# Fitting an antibody Fv to a helical face of a Perkinsus bromodomain protein

The site on this bromodomain-containing protein from Perkinsus posed a mixed chemical problem. Aromatic and aliphatic side chains lay among acidic and basic ones on a largely helical surface, so a binder had to cover nonpolar groups without leaving buried charges unpaired. All structures and binding effects described here were computed, and none was measured.

Target sequence: MPDWERNEYRRLIQRICRHHKDVVEPFINPVPKNVPRYYDVISTPMDIGMIREKLDSFAYASRAEFEGDVRQMLSNAYLYNSPGEYVFERALEFHDLFNEQMNNTVAAVLEKAVQEEEAVMKTKRRRKA

Starting Fv: VH: EVKLVESGGGLVQPGGSLTLSCATSGFYFIDVPMYWVRQTPEKRLEWVAYIFQPVDIIYYSDAVKGRFTISRDNAKNTLFLQMSRLKSEDTAVYYCARNFLGALRYWGQGTSVTVSS VL: DVVMTQTPLSLPVSLGDQASISCRSSQSQLDSDGYFYRHWYLQKPGQSPKLLIYKVSNRASGVPDRFSGSGSGTDFTLKISRVEAEDLGVYFCSQSSSGFPTTFGGGTKLEIK

The two are predicted to dock like this:
Amino acid sequence: MPDWERNEYRRLIQRICRHHKDVVEPFINPVPKNVPRYYDVISTPMDIGMIREKLDSFAYASRAEFEGDVRQMLSNAYLYNSPGEYVFERALEFHDLFNEQMNNTVAAVLEKAVQEEEAVMKTKRRRKA
Amino acid sequence: EVKLVESGGGLVQPGGSLTLSCATSGFYFIDVPMYWVRQTPEKRLEWVAYIFQPVDIIYYSDAVKGRFTISRDNAKNTLFLQMSRLKSEDTAVYYCARNFLGALRYWGQGTSVTVSS
Amino acid sequence: DVVMTQTPLSLPVSLGDQASISCRSSQSQLDSDGYFYRHWYLQKPGQSPKLLIYKVSNRASGVPDRFSGSGSGTDFTLKISRVEAEDLGVYFCSQSSSGFPTTFGGGTKLEIK
Repeated sequence: MPDWERNEYRRLIQRICRHHKDVVEPFINPVPKNVPRYYDVISTPMDIGMIREKLDSFAYASRAEFEGDVRQMLSNAYLYNSPGEYVFERALEFHDLFNEQMNNTVAAVLEKAVQEEEAVMKTKRRRKA
Repeated sequence: EVKLVESGGGLVQPGGSLTLSCATSGFYFIDVPMYWVRQTPEKRLEWVAYIFQPVDIIYYSDAVKGRFTISRDNAKNTLFLQMSRLKSEDTAVYYCARNFLGALRYWGQGTSVTVSS
Repeated sequence: DVVMTQTPLSLPVSLGDQASISCRSSQSQLDSDGYFYRHWYLQKPGQSPKLLIYKVSNRASGVPDRFSGSGSGTDFTLKISRVEAEDLGVYFCSQSSSGFPTTFGGGTKLEIK
């Protein structure tokens, strides 16, 4: 994953966290170990803190890996909680925001990839001339 | 752009069956709760059915439970409502609707169902 | 299910007037650690409902700032500061207490007197 693409995903997470603090609050940190049966039910814990650390440490090879962790975090919330419960409803709202912002981010990523390809082609033409 | 288009409505006799379709585009269909909501001739809005994948949650209102089945074809981005043992009380315009930030942000144009002898 | 009661059922106005529509729910929601899931929709003749206000006071995208929502507990209000011809139609309040299920008020017809 190019560094500029990774930075787009960091900005996406930052925007959601900055503008929707109530929505993200349940997901900022790992679920506490004292939550009843959580770690018996959830085999792949995931939180925003871990996603941000993985972005910062270049741990994601692709967009699909990044999206997979976000979806894992949300799926954990849907599995452990029920419709109408506080965390379930926050997960639905985060899901909505993520999908909306991801659509905008994909458009920006595709545009930048085209610009880089055009710049590489210009450099090759100059050297051959 | 989010787009929802209902189809399959029509005139049917009491006790009959009908299947409604909702074609969707412009969003991650599998990731969002979807509703069927109906509007009666008296213009009252009533939820009918709810589906949410990825956790296979399906709910029905008491008025339709046991008679209607909500389903989806993820490959075709299509939501369905199979209606059976139809009653005159089921006469309505049926909308599919998509939840966003706790509210029904996106609605189709509706498809009309008339149950009459 | 939570019952939503709207008043008035019909609201005749002159263009440029302020309009106010009330909605009362059969159950209260505490706002200290959660949200009030109270929403407003407008249905123009021959159209499907359109979201105006979600979670009490948040305007949906493209909704003019002459629309405002307020309230807490069981009592919620939609106000239109200066009614325009495009605002005419039937207004529905709704709730989705804790997200599910969604129930609707009976509607308020905003019409020219």

HC and LC mark the binder's heavy and light chains, and residues without either label belong to the target. Numbering is sequential along each chain and follows no antibody convention.

At the start, HC CDR2 covered Tyr78, Pro83, Phe88 and Leu92, while HC CDR3 lay against Glu93, Asp96 and Leu97. HC Asp31 paired with Arg71, and the LC made polar contacts with Asp22, Arg90 and Glu93. Each step modified the best design so far, called the baseline, and was compared with it.

## The LC loops and the HC hydrophobic contacts

In step 1, changing LC Tyr35 to Lys in CDR1 kept the predicted affinity about level. The tyrosine had hydrogen-bonded to Asp22 and rested against Asp22 and Arg90. Lysine formed a salt bridge with Asp22 instead, and the pose shifted, altering contacts elsewhere. Gains and losses apparently balanced, and the edit was not kept.

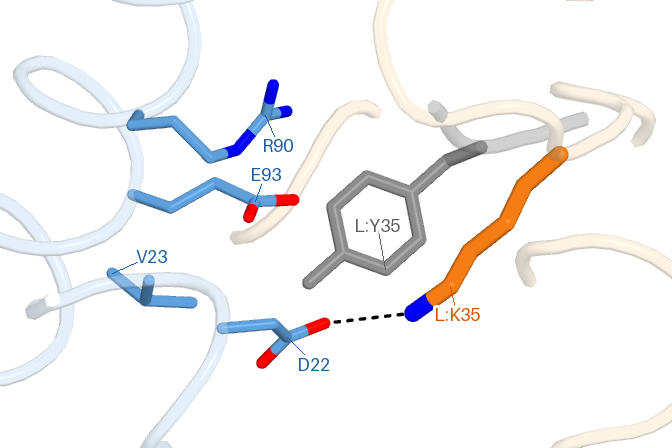
LC Tyr35 to Lys near Asp22, Val23, Arg90 and Glu93, with the old side chain gray, the new one orange and target residues blue. In every panel, a dashed line is a polar contact in that particular model; the text goes by what most predictions agree on, which may be fewer bonds.

According to the structural model, step 2, HC Phe52 to Tyr in CDR2, decreased binding. Phenylalanine had nestled among Tyr78, Phe88 and Leu92, whereas the variant could not be placed reliably. A hydroxyl may have been costly to accommodate in this nonpolar patch, and phenylalanine stayed.

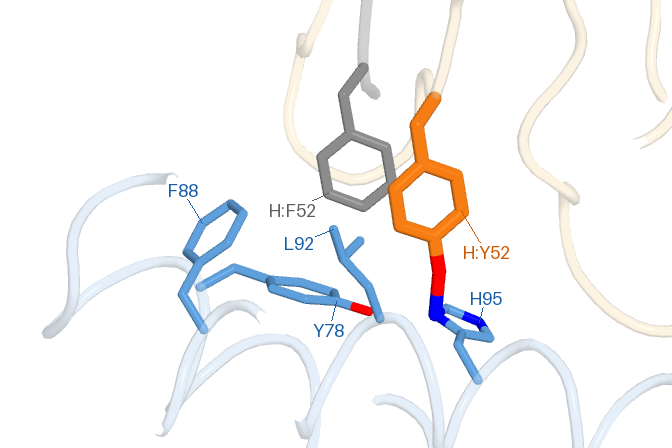
HC Phe52 to Tyr beside Tyr78, Phe88, Leu92 and His95.

Checked in silico, step 3, LC Pro101 to Arg in CDR3, looked neutral. Neither residue made steady contact with the target. New contacts appeared elsewhere, including a hydrogen bond from HC Tyr28 to Glu67, but brought no net benefit, and the baseline stood.

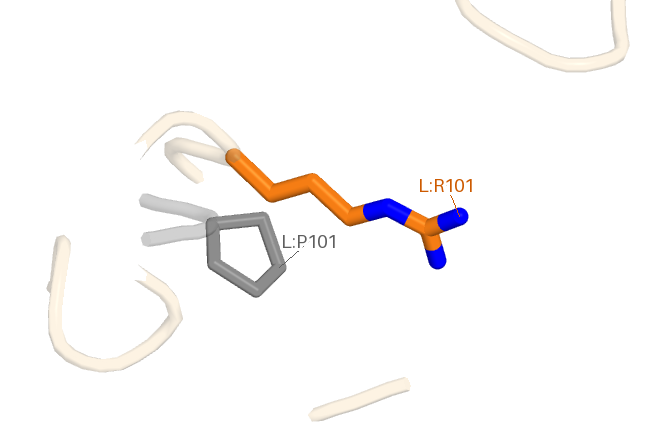
LC Pro101 to Arg, with no target residue close enough to draw.

With HC Phe100 changed to Leu in CDR3 and LC Tyr37 to Leu in CDR1 in step 4, the complex was predicted to form far less readily. The phenylalanine had lain against Asp96, and the tyrosine had hydrogen-bonded to Arg90 and Glu93. Leucine offers neither a flat ring nor a hydroxyl, but no dependable pose emerged and neither edit could be blamed alone. Both were discarded.

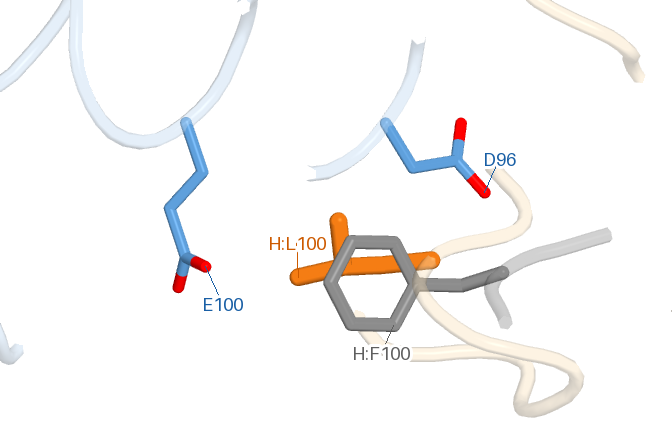
HC Phe100 to Leu beside Asp96 and Glu100.

The step 5 variant, HC Leu101 to His in CDR3, behaved in the model as a severely compromised binder. Leucine had packed against Glu93 and Leu97 while its backbone hydrogen-bonded to Asp96. The variant had no well-defined pose and was dropped. A polar, planar ring probably fitted this spot poorly.

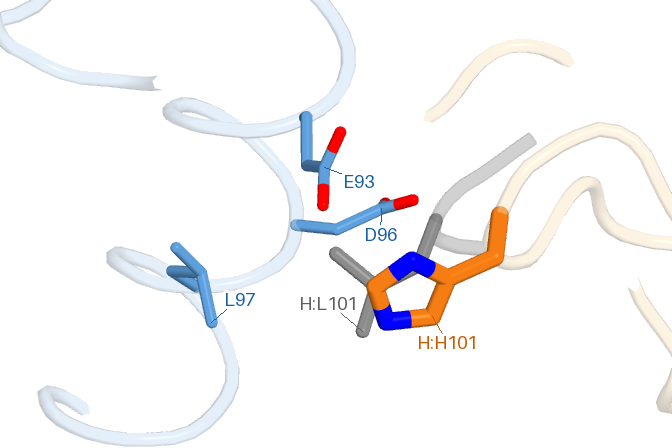
HC Leu101 to His beside Glu93, Asp96 and Leu97.

Introducing HC Phe52 to Trp together with HC Phe100 to Tyr in step 6 sharply lowered predicted affinity. The original rings had met the Phe88 patch and Asp96, respectively, but their replacements could not be located with confidence. Added bulk or polarity at either position may have been responsible, and neither edit was retained.

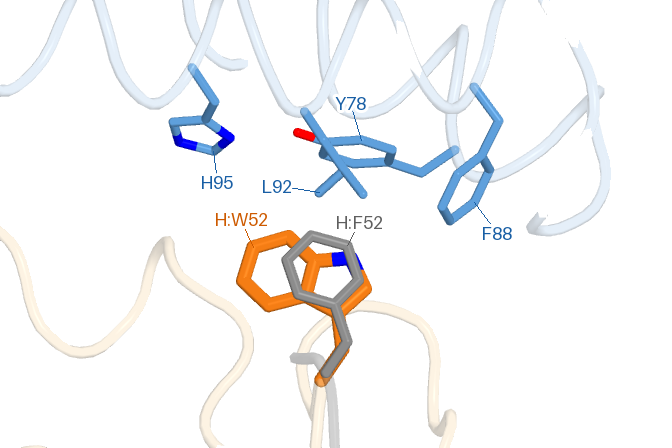
HC Phe52 to Trp beside Tyr78, Phe88, Leu92 and His95.

## Around the Glu93 helix and Tyr86

In the structural model, step 7, HC Asn99 to Leu in CDR3, left binding essentially unaffected. Both side chains only grazed Asp96, so the added hydrophobic surface presumably had little to cover. Asparagine remained.

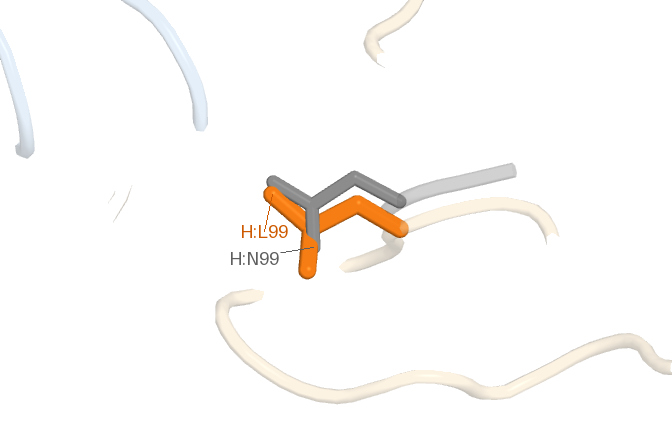
HC Asn99 to Leu, with no target residue near enough to show.

On computational evaluation, step 8, LC Tyr37 to Val, appeared to make little difference and was not adopted. Valine gave up the hydrogen bonds to Arg90 and Glu93, and LC Tyr35 lost its packing against Asp22, while HC Phe100 gained contact with Glu100. The hydrogen bonds may have been worth little in competition with water. This cast suspicion on HC Phe100 to Leu in step 4, although leucine at LC position 37 was never tested alone.

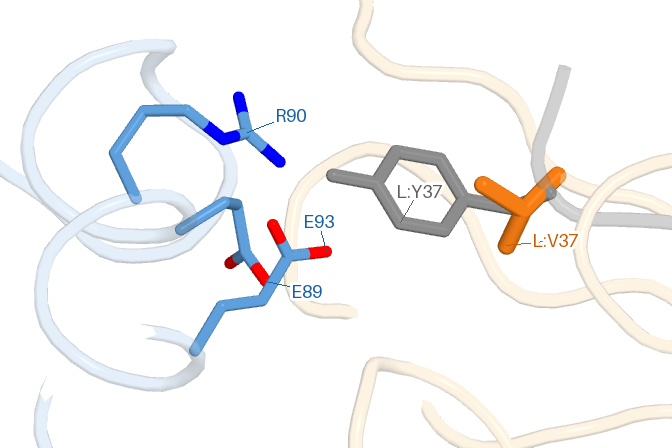
LC Tyr37 to Val near Glu89, Arg90 and Glu93.

When step 9 changed HC Phe52 to Ile and HC Leu101 to Ala, the complex was expected to form much less readily. The edits removed the ring facing Phe88 and most of the side chain facing Leu97, and no trustworthy pose remained. Lost packing at either site or both was a likely cause, and the pair was rejected.

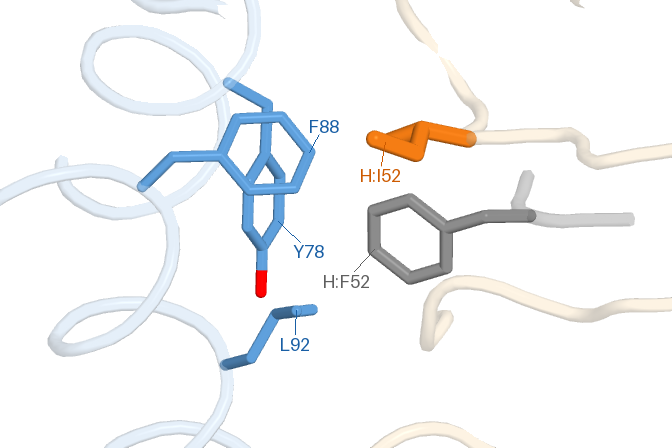
HC Phe52 to Ile beside Tyr78, Phe88 and Leu92.

The step 10 variant, LC Ser32 to Arg in CDR1, was modelled as an improved binder and became the baseline. Serine had made no lasting contact, whereas arginine reached Tyr86. Its long chain and flat, cationic end are well suited to lying against an aromatic ring, which plausibly explained the gain.

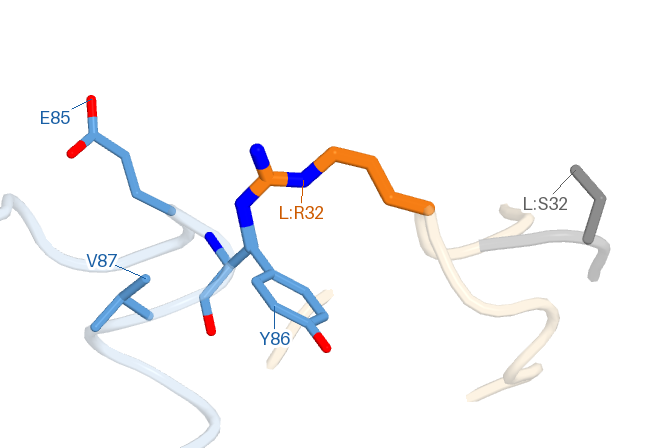
LC Ser32 to Arg near Glu85, Tyr86 and Val87, with the old binder laid onto the new pose.

Changing HC Asn99 to Ala in step 11 roughly preserved predicted affinity. Alanine, like asparagine, scarcely reached Asp96, and a contact between LC Asp33 and Tyr86 disappeared without evident cost. As in step 7, this side chain seemed to matter little, and the baseline was unchanged.

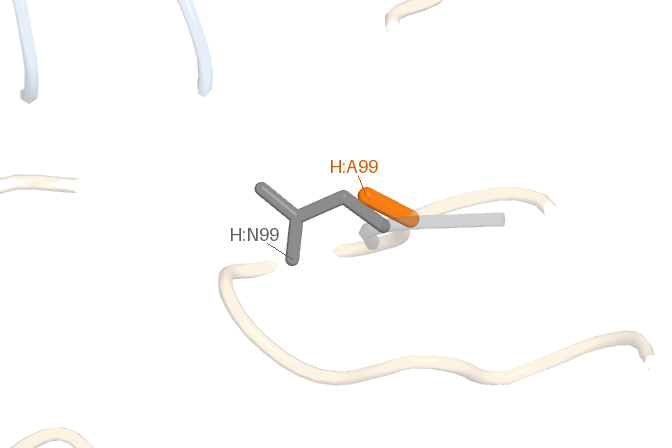
HC Asn99 to Ala, with no target residue within drawing range.

According to the model, step 12, HC Gly102 to Leu in CDR3 with LC Asp33 to Asn in CDR1, increased binding. Where glycine had made no steady contact, leucine packed against Glu89, Leu92 and Glu93. Asparagine lay against Tyr86, as aspartate had, and added a hydrogen bond to it. Extra burial, the new bond or the removal of a negative charge near Asp22 could each have helped. Both edits were carried forward, with their shares unresolved.

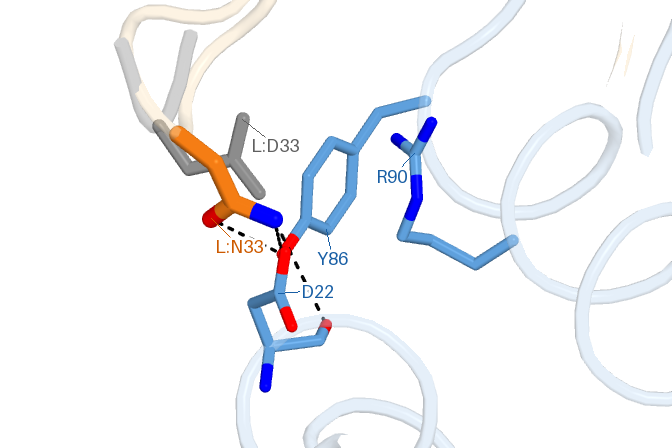
LC Asp33 to Asn near Asp22, Tyr86 and Arg90.

Examined in silico, step 13, HC Leu101 to Val, looked like a major downgrade and was set aside. Leucine's contacts with Glu93, Asp96 and Leu97 gave way to an uncertain pose. Valine is nonpolar but shorter and branched nearer the backbone. Together with the histidine result, this suggested that the position needed leucine's reach and shape.

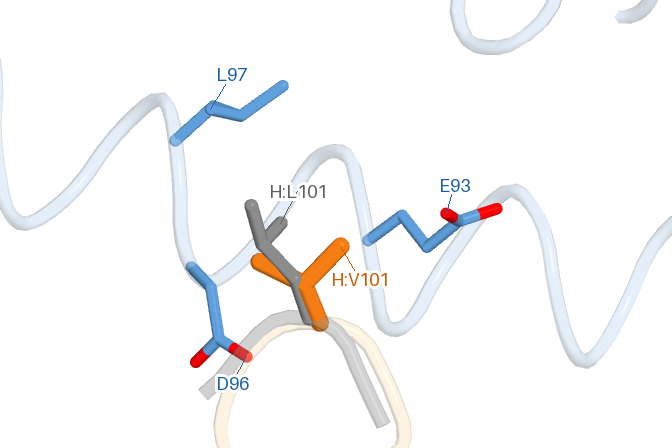
HC Leu101 to Val beside Glu93, Asp96 and Leu97.

## The margins near Arg71, Asp22 and Pro83

With HC Asp31 changed to Glu in CDR1 and HC Pro54 to Leu in CDR2 in step 14, the complex was predicted to form more readily. Glutamate preserved the salt bridge to Arg71 and the packing against His95, and added hydrogen bonds to His95 and Asn99. Leucine met Tyr78, where proline had lacked a steady partner, and LC Tyr37 gained contacts with Glu93. Longer reach at either edited position may have produced the benefit, and both edits entered the baseline.

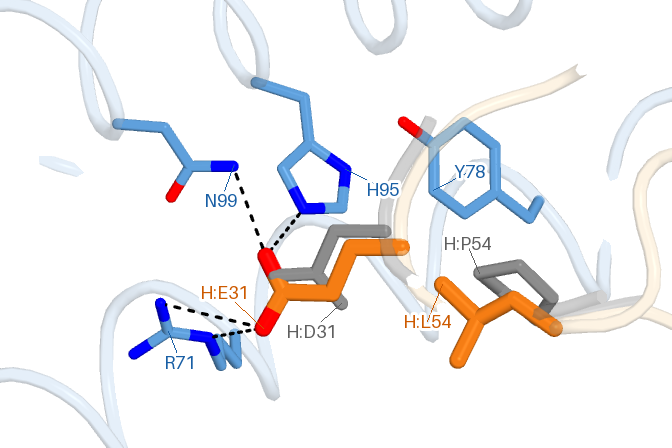
HC Asp31 to Glu and HC Pro54 to Leu near Arg71, Tyr78, His95 and Asn99.

The step 15 variant, LC Tyr35 to Thr, behaved as a better binder in the prediction and was kept. By then the tyrosine merely rested against Asp22, and threonine hardly touched it. However, LC Asn33 gained a hydrogen bond to the Asp22 backbone, and LC Tyr37 settled against Arg90. The smaller residue may have let its neighbours fit more closely. The neutral lysine of step 1 was longer and had been tried before the loop's other edits.

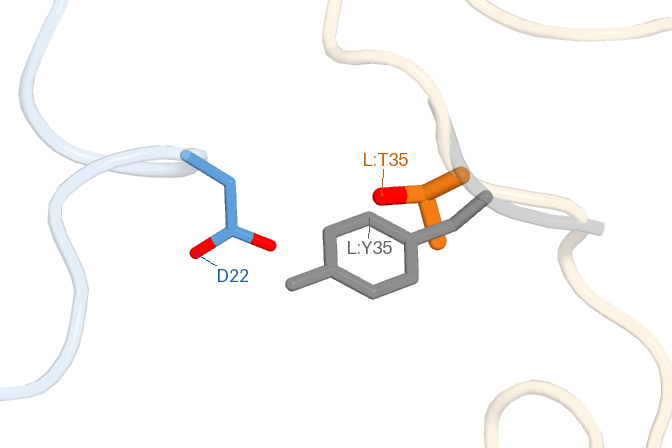
LC Tyr35 to Thr beside Asp22.

Introducing LC Asp31 to Ala in CDR1 in step 16 left predicted affinity about the same. Aspartate had touched Tyr86 and formed a salt bridge with Arg90, and alanine did neither. The contacts did not explain why this loss was tolerated. Aspartate stayed in the baseline.

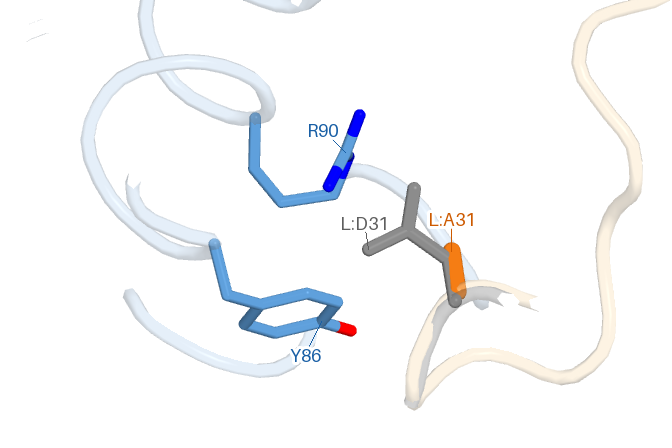
LC Asp31 to Ala near Tyr86 and Arg90.

The model indicated that step 17, HC Ile57 to Leu in CDR2, left binding largely unaffected. Both isomers lay against Pro83, which apparently accepted either branching pattern, and isoleucine was retained.

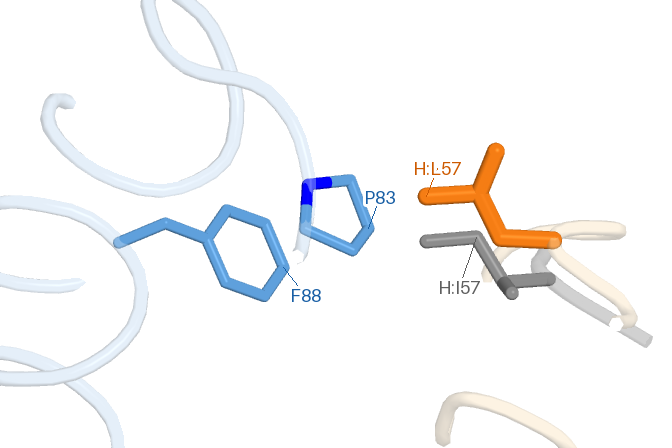
HC Ile57 to Leu beside Pro83 and Phe88.

## The assembled interface

The best design was the baseline reached in step 15. It carried HC Asp31 to Glu, HC Pro54 to Leu, HC Gly102 to Leu, LC Ser32 to Arg, LC Asp33 to Asn and LC Tyr35 to Thr. It was predicted to bind far better than the starting Fv, through a confidently modelled interface.

Final Fv: VH: EVKLVESGGGLVQPGGSLTLSCATSGFYFIEVPMYWVRQTPEKRLEWVAYIFQLVDIIYYSDAVKGRFTISRDNAKNTLFLQMSRLKSEDTAVYYCARNFLLALRYWGQGTSVTVSS VL: DVVMTQTPLSLPVSLGDQASISCRSSQSQLDRNGTFYRHWYLQKPGQSPKLLIYKVSNRASGVPDRFSGSGSGTDFTLKISRVEAEDLGVYFCSQSSSGFPTTFGGGTKLEIK

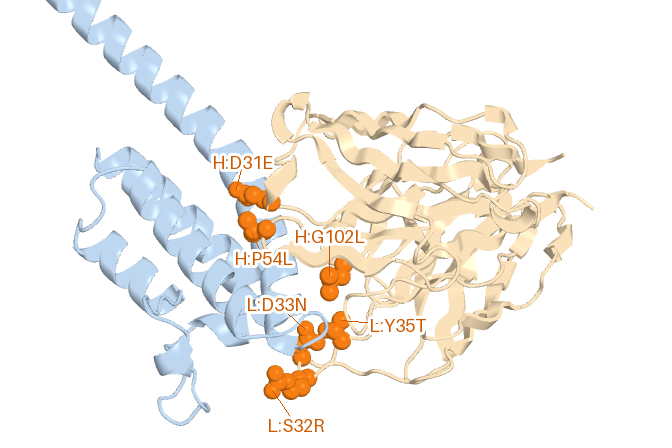
The final complex, with the target pale blue, the binder pale orange and side chains that differ from the start as orange spheres.

The predictions favored a closely fitted hydrophobic centre, with HC Phe52 against Tyr78, Phe88 and Leu92, and HC Leu101 against Glu93 and Leu97. HC Phe100 probably belonged with them, although it was only ever changed alongside another residue. Around this centre, the favored designs placed leucines at HC positions 54 and 102 and a longer acid at HC position 31, reaching Arg71, His95 and Asn99. Each of these arrived as part of a pair of edits.

On the LC, the predictions favored arginine at position 32 against Tyr86, a small residue at position 35 and, again as part of a pair, a neutral amide at position 33. The target's acids found partners in HC Arg98 (Asp96), HC Arg105 (Glu100) and LC Lys55 (Asp22 and Glu93), though no edit tested their value. HC positions 57 and 99 and LC positions 31, 37 and 101 tolerated the single edits tried, without gain. What the predictions argued against was replacing the central HC phenylalanines and HC Leu101, even with chemically similar residues.